Redesigning a minibinder against a bacterial pyrophosphokinase

The starting design is a 63-residue minibinder with two helices, the second lying against bacterial 2-amino-4-hydroxy-6-hydroxymethyldihydropteridine pyrophosphokinase.

Target sequence: MFEFYLSLGSNLGDRLLNLRKAIKHLSLYKENNEEIIFIEEVSSVYESSPIPSSDQPNFFNIILRIKSKIEPIDLLDIIKIIELDFGRDLSHKNQPRIIDIDIIFVRYYENHILIEPNEYGGRLEVPHPRAHQRAFVLMPLLEIDSDIIHPLIHKTIKEIFINLEKQEILKLGSISY

Starting sequence: MSEIKKLAEEFEKLFRELAAKYPEDFEDPEDYEKYLEDFSEIPEKLLKILRKIRKKEKEEEKK

Modelled complex:
């Protein structure tokens, strides 16, 4: 089975409810009437300011660790379908997104999978190319797996976070789904 | 018809059917659970088409 680390964020409407809905969408995915995606770990909710700074609302962010036999590119397509479901009633240009779901890391039997940008026409890059610069990814990730090593930087997430420029972020609490 | 056009048509059909059944925001948790169950079949149907598109693209890149 693959192990995926997903970053979920919401800055529009009931942000906590949107995160709960997104977790449920993922967990209810089936192939041939069988559950395929298993939620292994859910971080606390964190509140963060938009990056880059803007007049948009603050985000609520979580990290999910999931297990699945699904291939990373197929999971990306499922994620995009789920994101479209959240946004189909919004027709305004340059609006805040209701939900963002990003693949951060992929592991297979605890070995990191690397996916280069040109493999899928720029659609998927693993590790996520900017995760190591984002406190709203690193802090929840530290909560659920403090020992994980970034496979391209060759440092623990803790080492990366300690050297990160300060960003506005606040731990809020646990989430039920 | 092309696989991309088939994807667009299937996507619009499936989400239109879902929207017709669930036209507004949910106030009742049970209505949202029904929505999620009906939604849960859509990603697999669309993914089958998407896999065909990716397979064709990979074959064209080898040429």
């Amino acid at each position: 089975m693959f192990e995926f680390y997903l970053s979920l964020g919401s800055n529009l409407g009931d942000r906590l409810l949107n995160l709960r809905k997104a977790i449920k969408h993922l967990s209810l995915y089936k192939e041939n009437n069988e559950e395929i995606i298993f939620i292994e770990e859910v971080s606390s909710v964190y509140e963060s300011s938009p990056i880059p700074s803007s007049d948009q609302p603050n985000f609520f962010n979580i990290i999910l660790r999931i297990k699945s036999k699904i291939e990373p590119i197929d999971l990306l397509d499922i994620i995009k379908i789920i994101e479209l479901d959240f946004g189909r009633d919004l027709s305004h240009k340059n609006q805040p997104r209701i939900i963002d779901i990003d693949i951060i890391f992929v592991r297979y039997y605890e070995n990191h999978i690397l996916i280069e940008p040109n493999e899928y026409g720029g659609r998927l890059e693993v590790p996520h190319p900017r995760a190591h610069q984002r406190a709203f990814v690193l802090m929840p990730l530290l909560e659920i797996d403090s020992d994980i090593i970034h496979p391209l930087i060759h440092k623990t997430i803790k080492e990366i976070f300690i050297n990160l420029e300060k960003q506005e972020i606040l731990k809020l609490g646990s989430i039920s789904y | 018809m092309s696989e991309i056009k088939k994807l667009a048509e299937e996507f619009e059909k499936l989400f239109r059917e879902l929207a017709a059944k669930y036209p507004e925001d949910f106030e009742d948790p049970e209505d949202y659970e029904k929505y999620l169950e009906d939604f849960s079949e859509i990603p697999e149907k669309l993914l089958k088409i998407l896999r065909k598109i990716r397979k064709k693209e990979k074959e064209e890149e080898k040429k």

Binder residues L36, F39, P43 and L46 cover a patch including target H25, L28, Y29 and I81. Binder Y35 hydrogen-bonds to target D85 and R88, while binder R51 and R54 pair with acidic side chains around target D74.

Every structure and outcome here reflects a computational model's reading of the interface, not an experiment. Each round alters the working design, the best so far. Residues belong to the binder unless marked as the target's.

Round 1. Which way does P23S shift predicted affinity?

Result: Downward, so proline stays. Neither loop residue holds a contact with the target, but F39 loses target I82. Proline's rigidity may help position the helices.

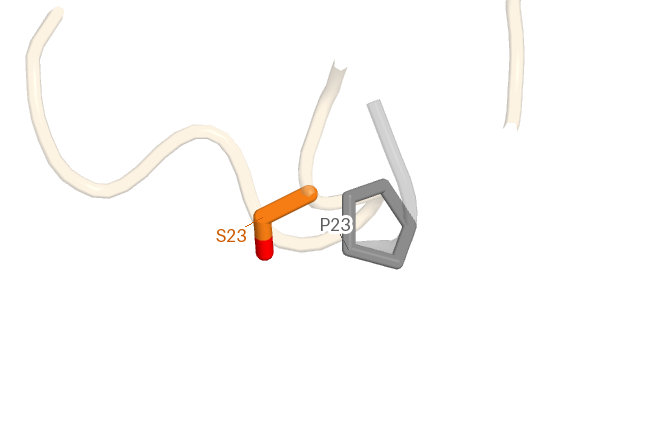
P23S, with the old side chain gray and the new orange; target residues, blue in close-ups, are too distant to appear here. Dashes in these pictures mark polar contacts in a single prediction; some don't hold up in repeat predictions, and the text doesn't count them.

Round 2. Does Y35E sacrifice predicted binding strength?

Result: Yes, heavily. Tyrosine on helix 2 hydrogen-bonds to target D85 and R88; with glutamate, the binder cannot be placed reliably. Lost ring packing and repulsion from target D85 may both contribute.

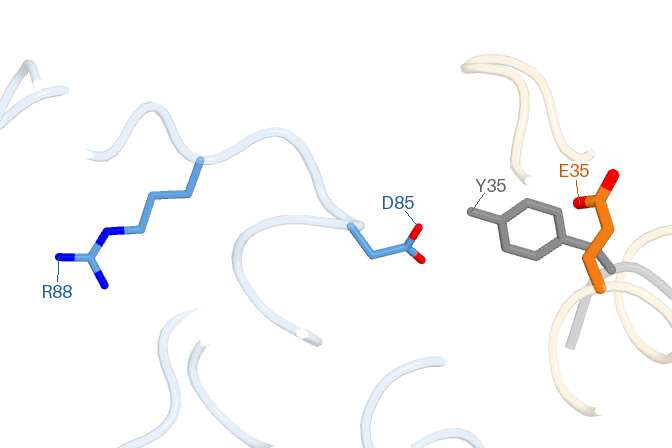
Y35E beside target D85 and R88.

Round 3. Is F15S/A19D/F39H neutral for binding?

Result: No, it is predicted to be detrimental. On helix 1, S15 gives up packing against target D85, and D19 finds no partner. H39 loses phenylalanine's contacts with target H25, I81, I82 and D85, and the binder shifts. Stripping hydrophobic surface is a plausible cause.

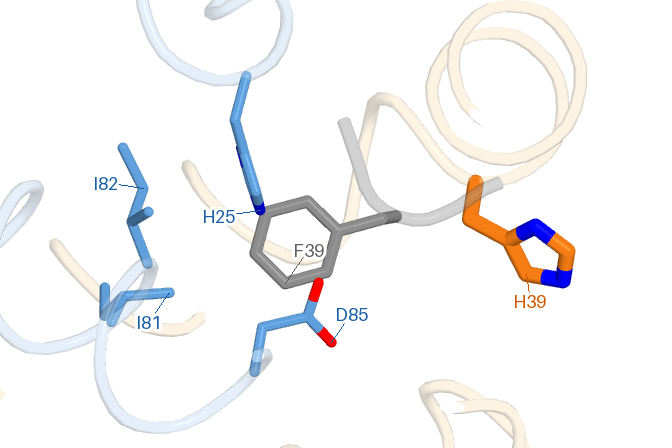
F39H with target H25, I81, I82 and D85.

Round 4. In which direction does Y35M move affinity?

Result: Sharply downward in the prediction, with no dependable binding arrangement. Methionine is uncharged, which suggests that losing tyrosine's ring and hydroxyl beside target D85 is costly even without repulsion.

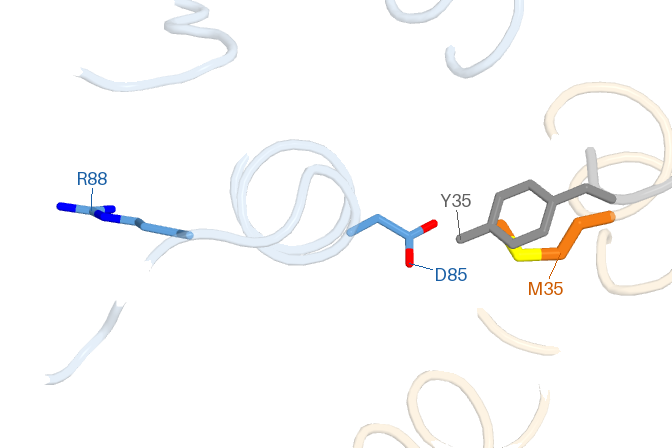
Y35M beside target D85 and R88.

Round 5. Does Y32K/E44F/R51K cost predicted strength?

Result: Yes, a great deal, and the binder's placement becomes uncertain. In the working design, these helix 2 positions hydrogen-bond to target H25 and N32 and form salt bridges with target E31 and D74. The changes' effects cannot be separated.

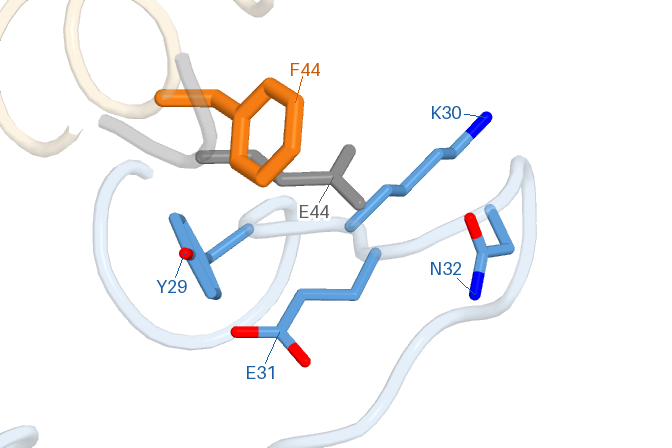
E44F with target Y29, K30, E31 and N32.

Round 6. Is Y22I/S40L/R51P a neutral combination?

Result: No, predicted binding is far worse, and no reliable complex emerges. Beforehand, loop residue Y22 grazes target R88, S40 meets target L28, and R51 pairs with target E31 and D74. Proline removes that charge and could distort helix 2, though it is not tested alone.

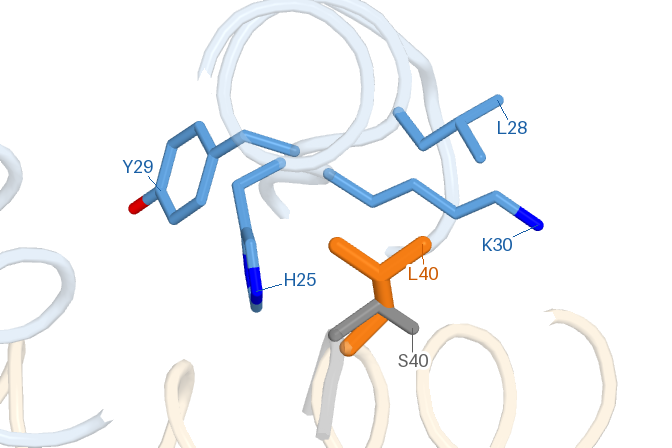
S40L with target H25, L28, Y29 and K30.

Round 7. Which way does P43V shift affinity?

Result: Upward; predicted affinity rises, and V43 joins the working design. It keeps proline's contacts with target Y29 and I81 but not target I78. Y32 gains packing against target K24 and E37 pairs with target K30, while some helix 1 contacts lapse. Replacing a mid-helix proline may steady the backbone.

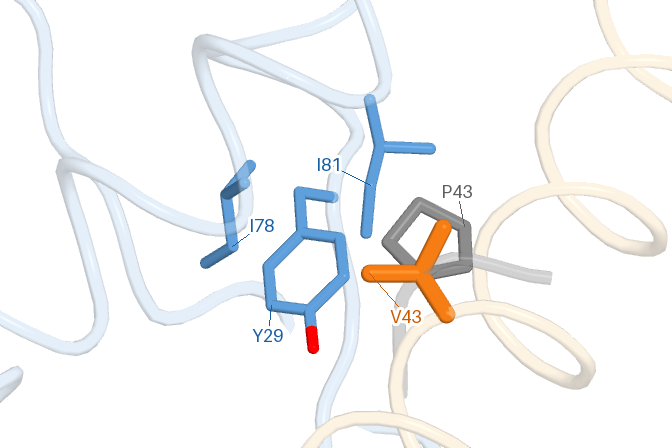
P43V with target Y29, I78 and I81.

Round 8. Does F39H alone sacrifice predicted strength?

Result: Yes, severely. Its packing against target H25, I81, I82 and D85 disappears and the binder moves. The more polar histidine ring probably suits this partly hydrophobic patch poorly.

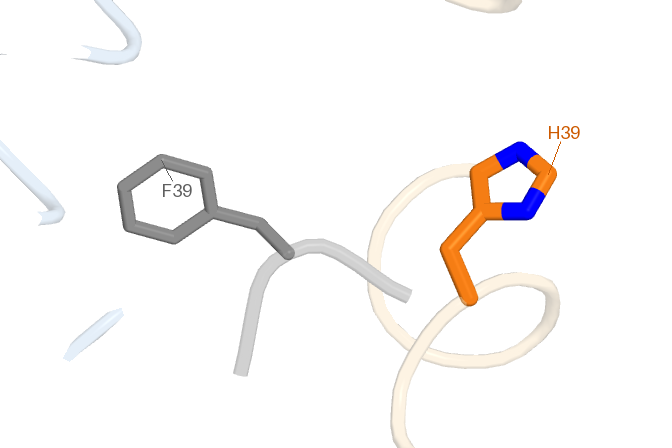
F39H, with the old binder overlaid on the new pose and no target residue near enough to draw.

Round 9. Is Y22R neutral as far as binding goes?

Result: No, it is predicted to be beneficial and is carried forward. Where tyrosine has no lasting contact, arginine reaches from the loop to form a salt bridge with target D85. That pairing may outweigh the bridges lost from E37 and R51 to target K30 and E31.

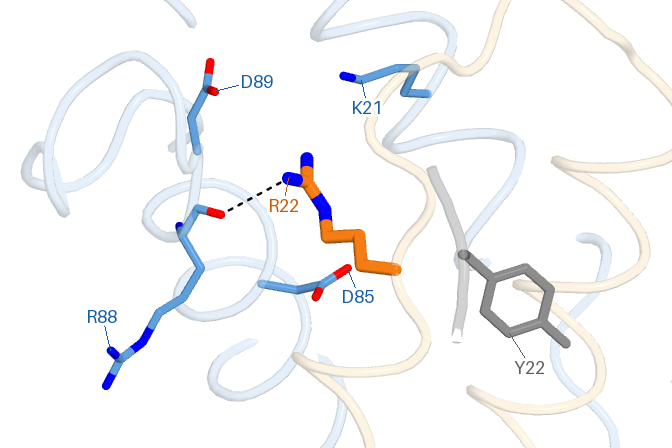
Y22R near target K21, D85, R88 and D89, with the old binder overlaid on the new pose.

Round 10. Where does L36E send affinity?

Result: Far downward, as modelled. Leucine on helix 2 rests against target K24, H25 and L28; glutamate keeps only the last, and Y32 loses its hydrogen bonds. A charge seems ill suited to this packed position.

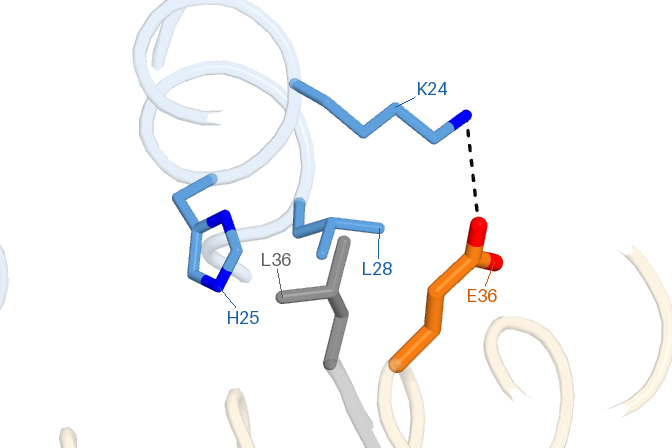
L36E with target K24, H25 and L28.

Round 11. Does R22K/L36Y/F39M give up binding strength?

Result: No, predicted strength is roughly preserved, though the set is not adopted. K22 keeps the salt bridge to target D85, Y36 adds contact with target K21, and M39 loses phenylalanine's packing. Gains may offset that loss.

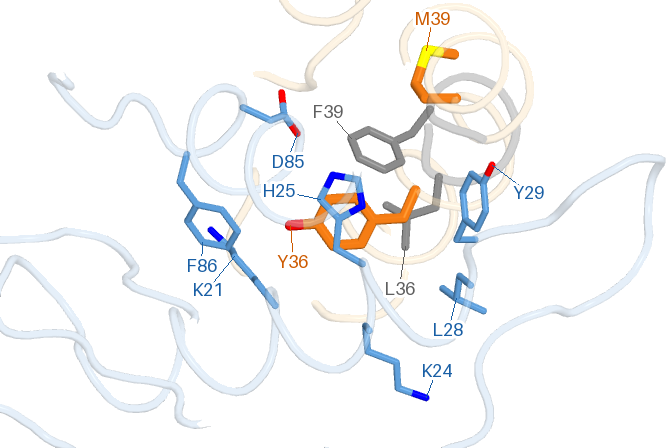
L36Y/F39M amid target residues including K21, H25, L28 and D85.

Round 12. Is F26L/Y32F/F39L neutral?

Result: No, it is strongly detrimental in the prediction. Loop position 26 still only brushes target K21. F32 lacks tyrosine's hydrogen bonds to target K21 and H25, and the smaller L39 reaches only target H25. Either loss could matter.

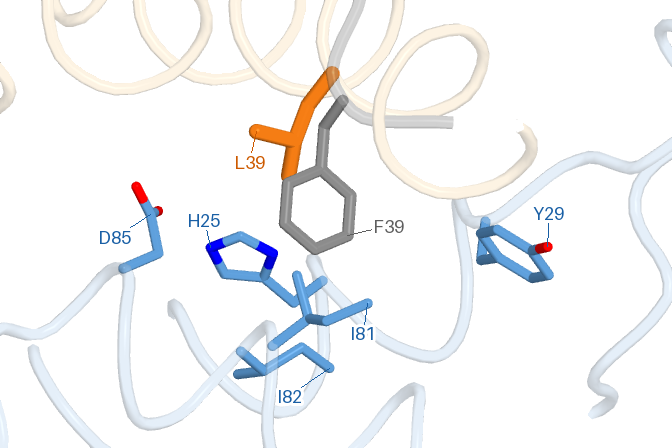
F39L with target H25, Y29, I81, I82 and D85.

Round 13. In which direction does L36I shift affinity?

Result: Downward; computed affinity drops. Isoleucine retains target H25 and L28 but loses target K24. Branching nearer the backbone may fit this helical site less well.

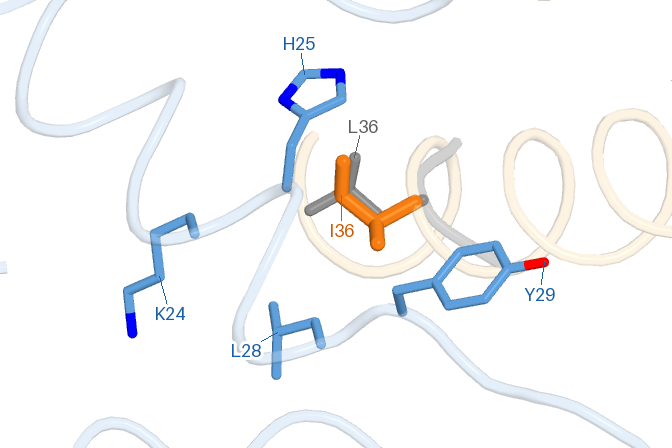
L36I with target K24, H25, L28 and Y29.

Round 14. Does L46V sacrifice predicted strength?

Result: Yes. Both residues touch target I81 from helix 2, so the contacts offer no explanation. The shorter valine may pack less snugly.

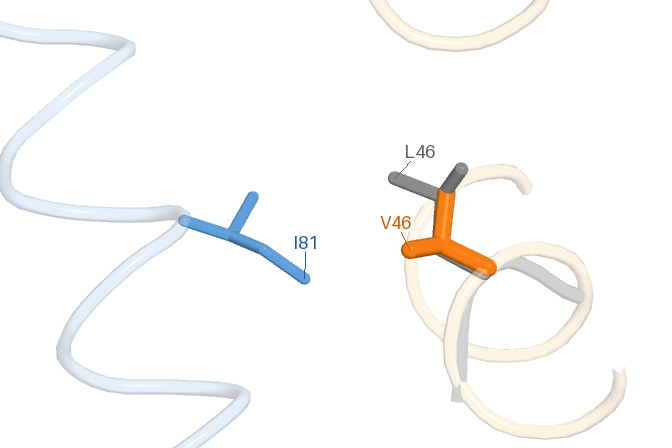
L46V beside target I81.

Round 15. Is K13R a neutral change?

Result: Yes, about neutral in the prediction, and lysine stays. The swap preserves the charge at a helix 1 position where neither residue engages the target.

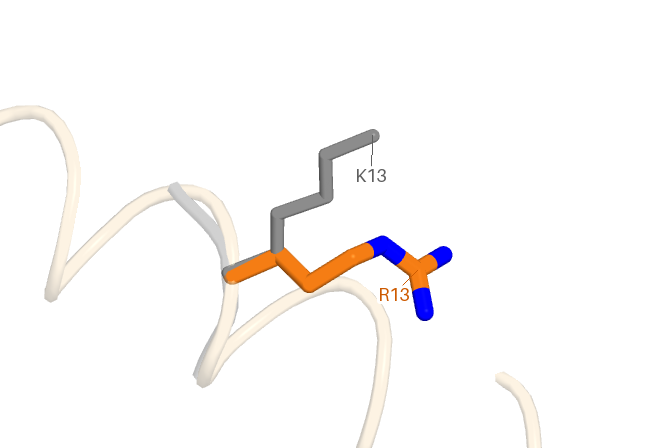
K13R, with no target residue close enough to show.

Round 16. Which way does Y35R move affinity?

Result: Predicted affinity falls steeply. Arginine forms a salt bridge with target D85 in place of tyrosine's hydrogen bond and packing, while Y32 and F39 lose target K24 and Y29, respectively. Complementary charge apparently cannot replace tyrosine's fit.

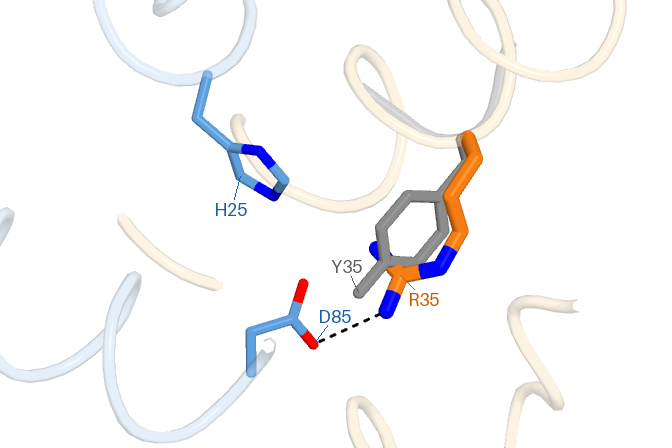
Y35R with target H25 and D85.

Round 17. Does E12A cost binding strength?

Result: No, modelled strength is about the same, and glutamate stays. Neither side chain makes lasting target contact from helix 1, which probably explains the tolerance.

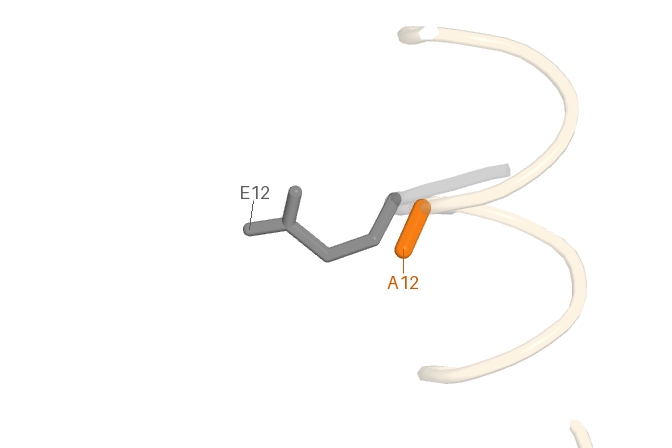
E12A, with no target residue within drawing range.

Round 18. Is Y32E/L47V/K63Q neutral for binding?

Result: No, it is predicted to help, and all three changes are kept. E32 trades tyrosine's packing and hydrogen bonds for a salt bridge with target K24. V47 meets target D74 instead of target D77 and I78, and terminal position 63 stays off the interface. The new charge pair is a plausible contributor, but no change is isolated.

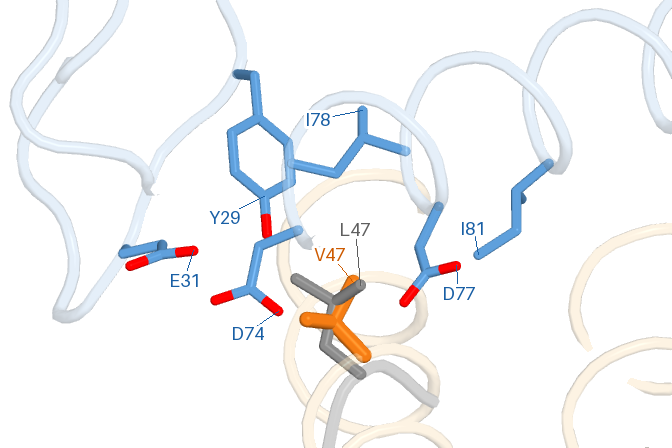
L47V amid target residues including D74, D77, I78 and I81.

Round 19. Which way does L36I shift affinity in this working design?

Result: Downward again in the prediction, so leucine stays. Isoleucine touches target K24, H25 and L28, whereas leucine now touches only target H25. Contacts do not explain the drop; isoleucine's weaker preference for helices might.

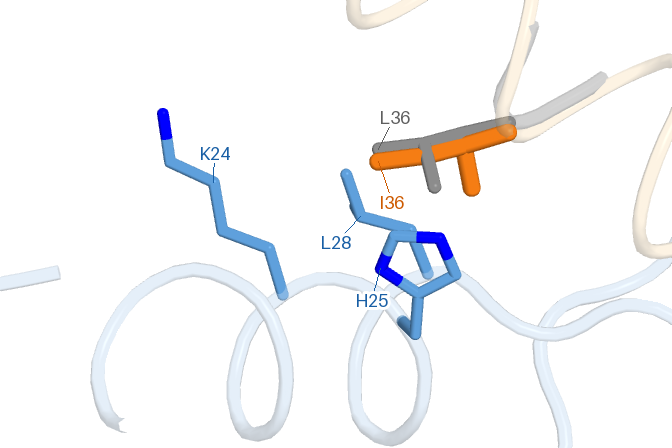
L36I with target K24, H25 and L28.

The best design overall carries Y22R/Y32E/P43V/L47V/K63Q. Its interface is modelled with confidence, and its predicted binding is far better than the starting design's.

Final sequence: MSEIKKLAEEFEKLFRELAAKRPEDFEDPEDEEKYLEDFSEIVEKLVKILRKIRKKEKEEEKQ

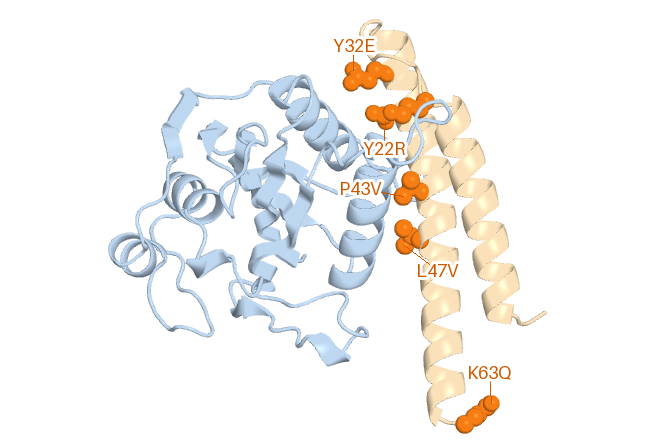
The final complex, with the target pale blue, the binder pale orange and side chains that differ from the start as orange spheres.

The predictions favor an interface carried by helix 2: tyrosine at 35 hydrogen-bonding to target D85, phenylalanine at 39 spanning target H25, Y29, I81 and I82, leucines at 36 and 46, and valine rather than proline at 43. Around this core they favor complementary charges, most clearly a positive residue at 22 facing target D85. The best design also pairs E32 with target K24, R51 with target D74, and R54 with target D74 and D77, although these are not tested individually.

The predictions argue against glutamate, methionine or arginine at 35, histidine at 39, glutamate or isoleucine at 36, valine at 46, and serine in place of loop residue P23. Tyrosine at 36 and methionine at 39 are tolerated in combination with K22, while the changes tried at 12 and 13, away from the target, offer no clear gain.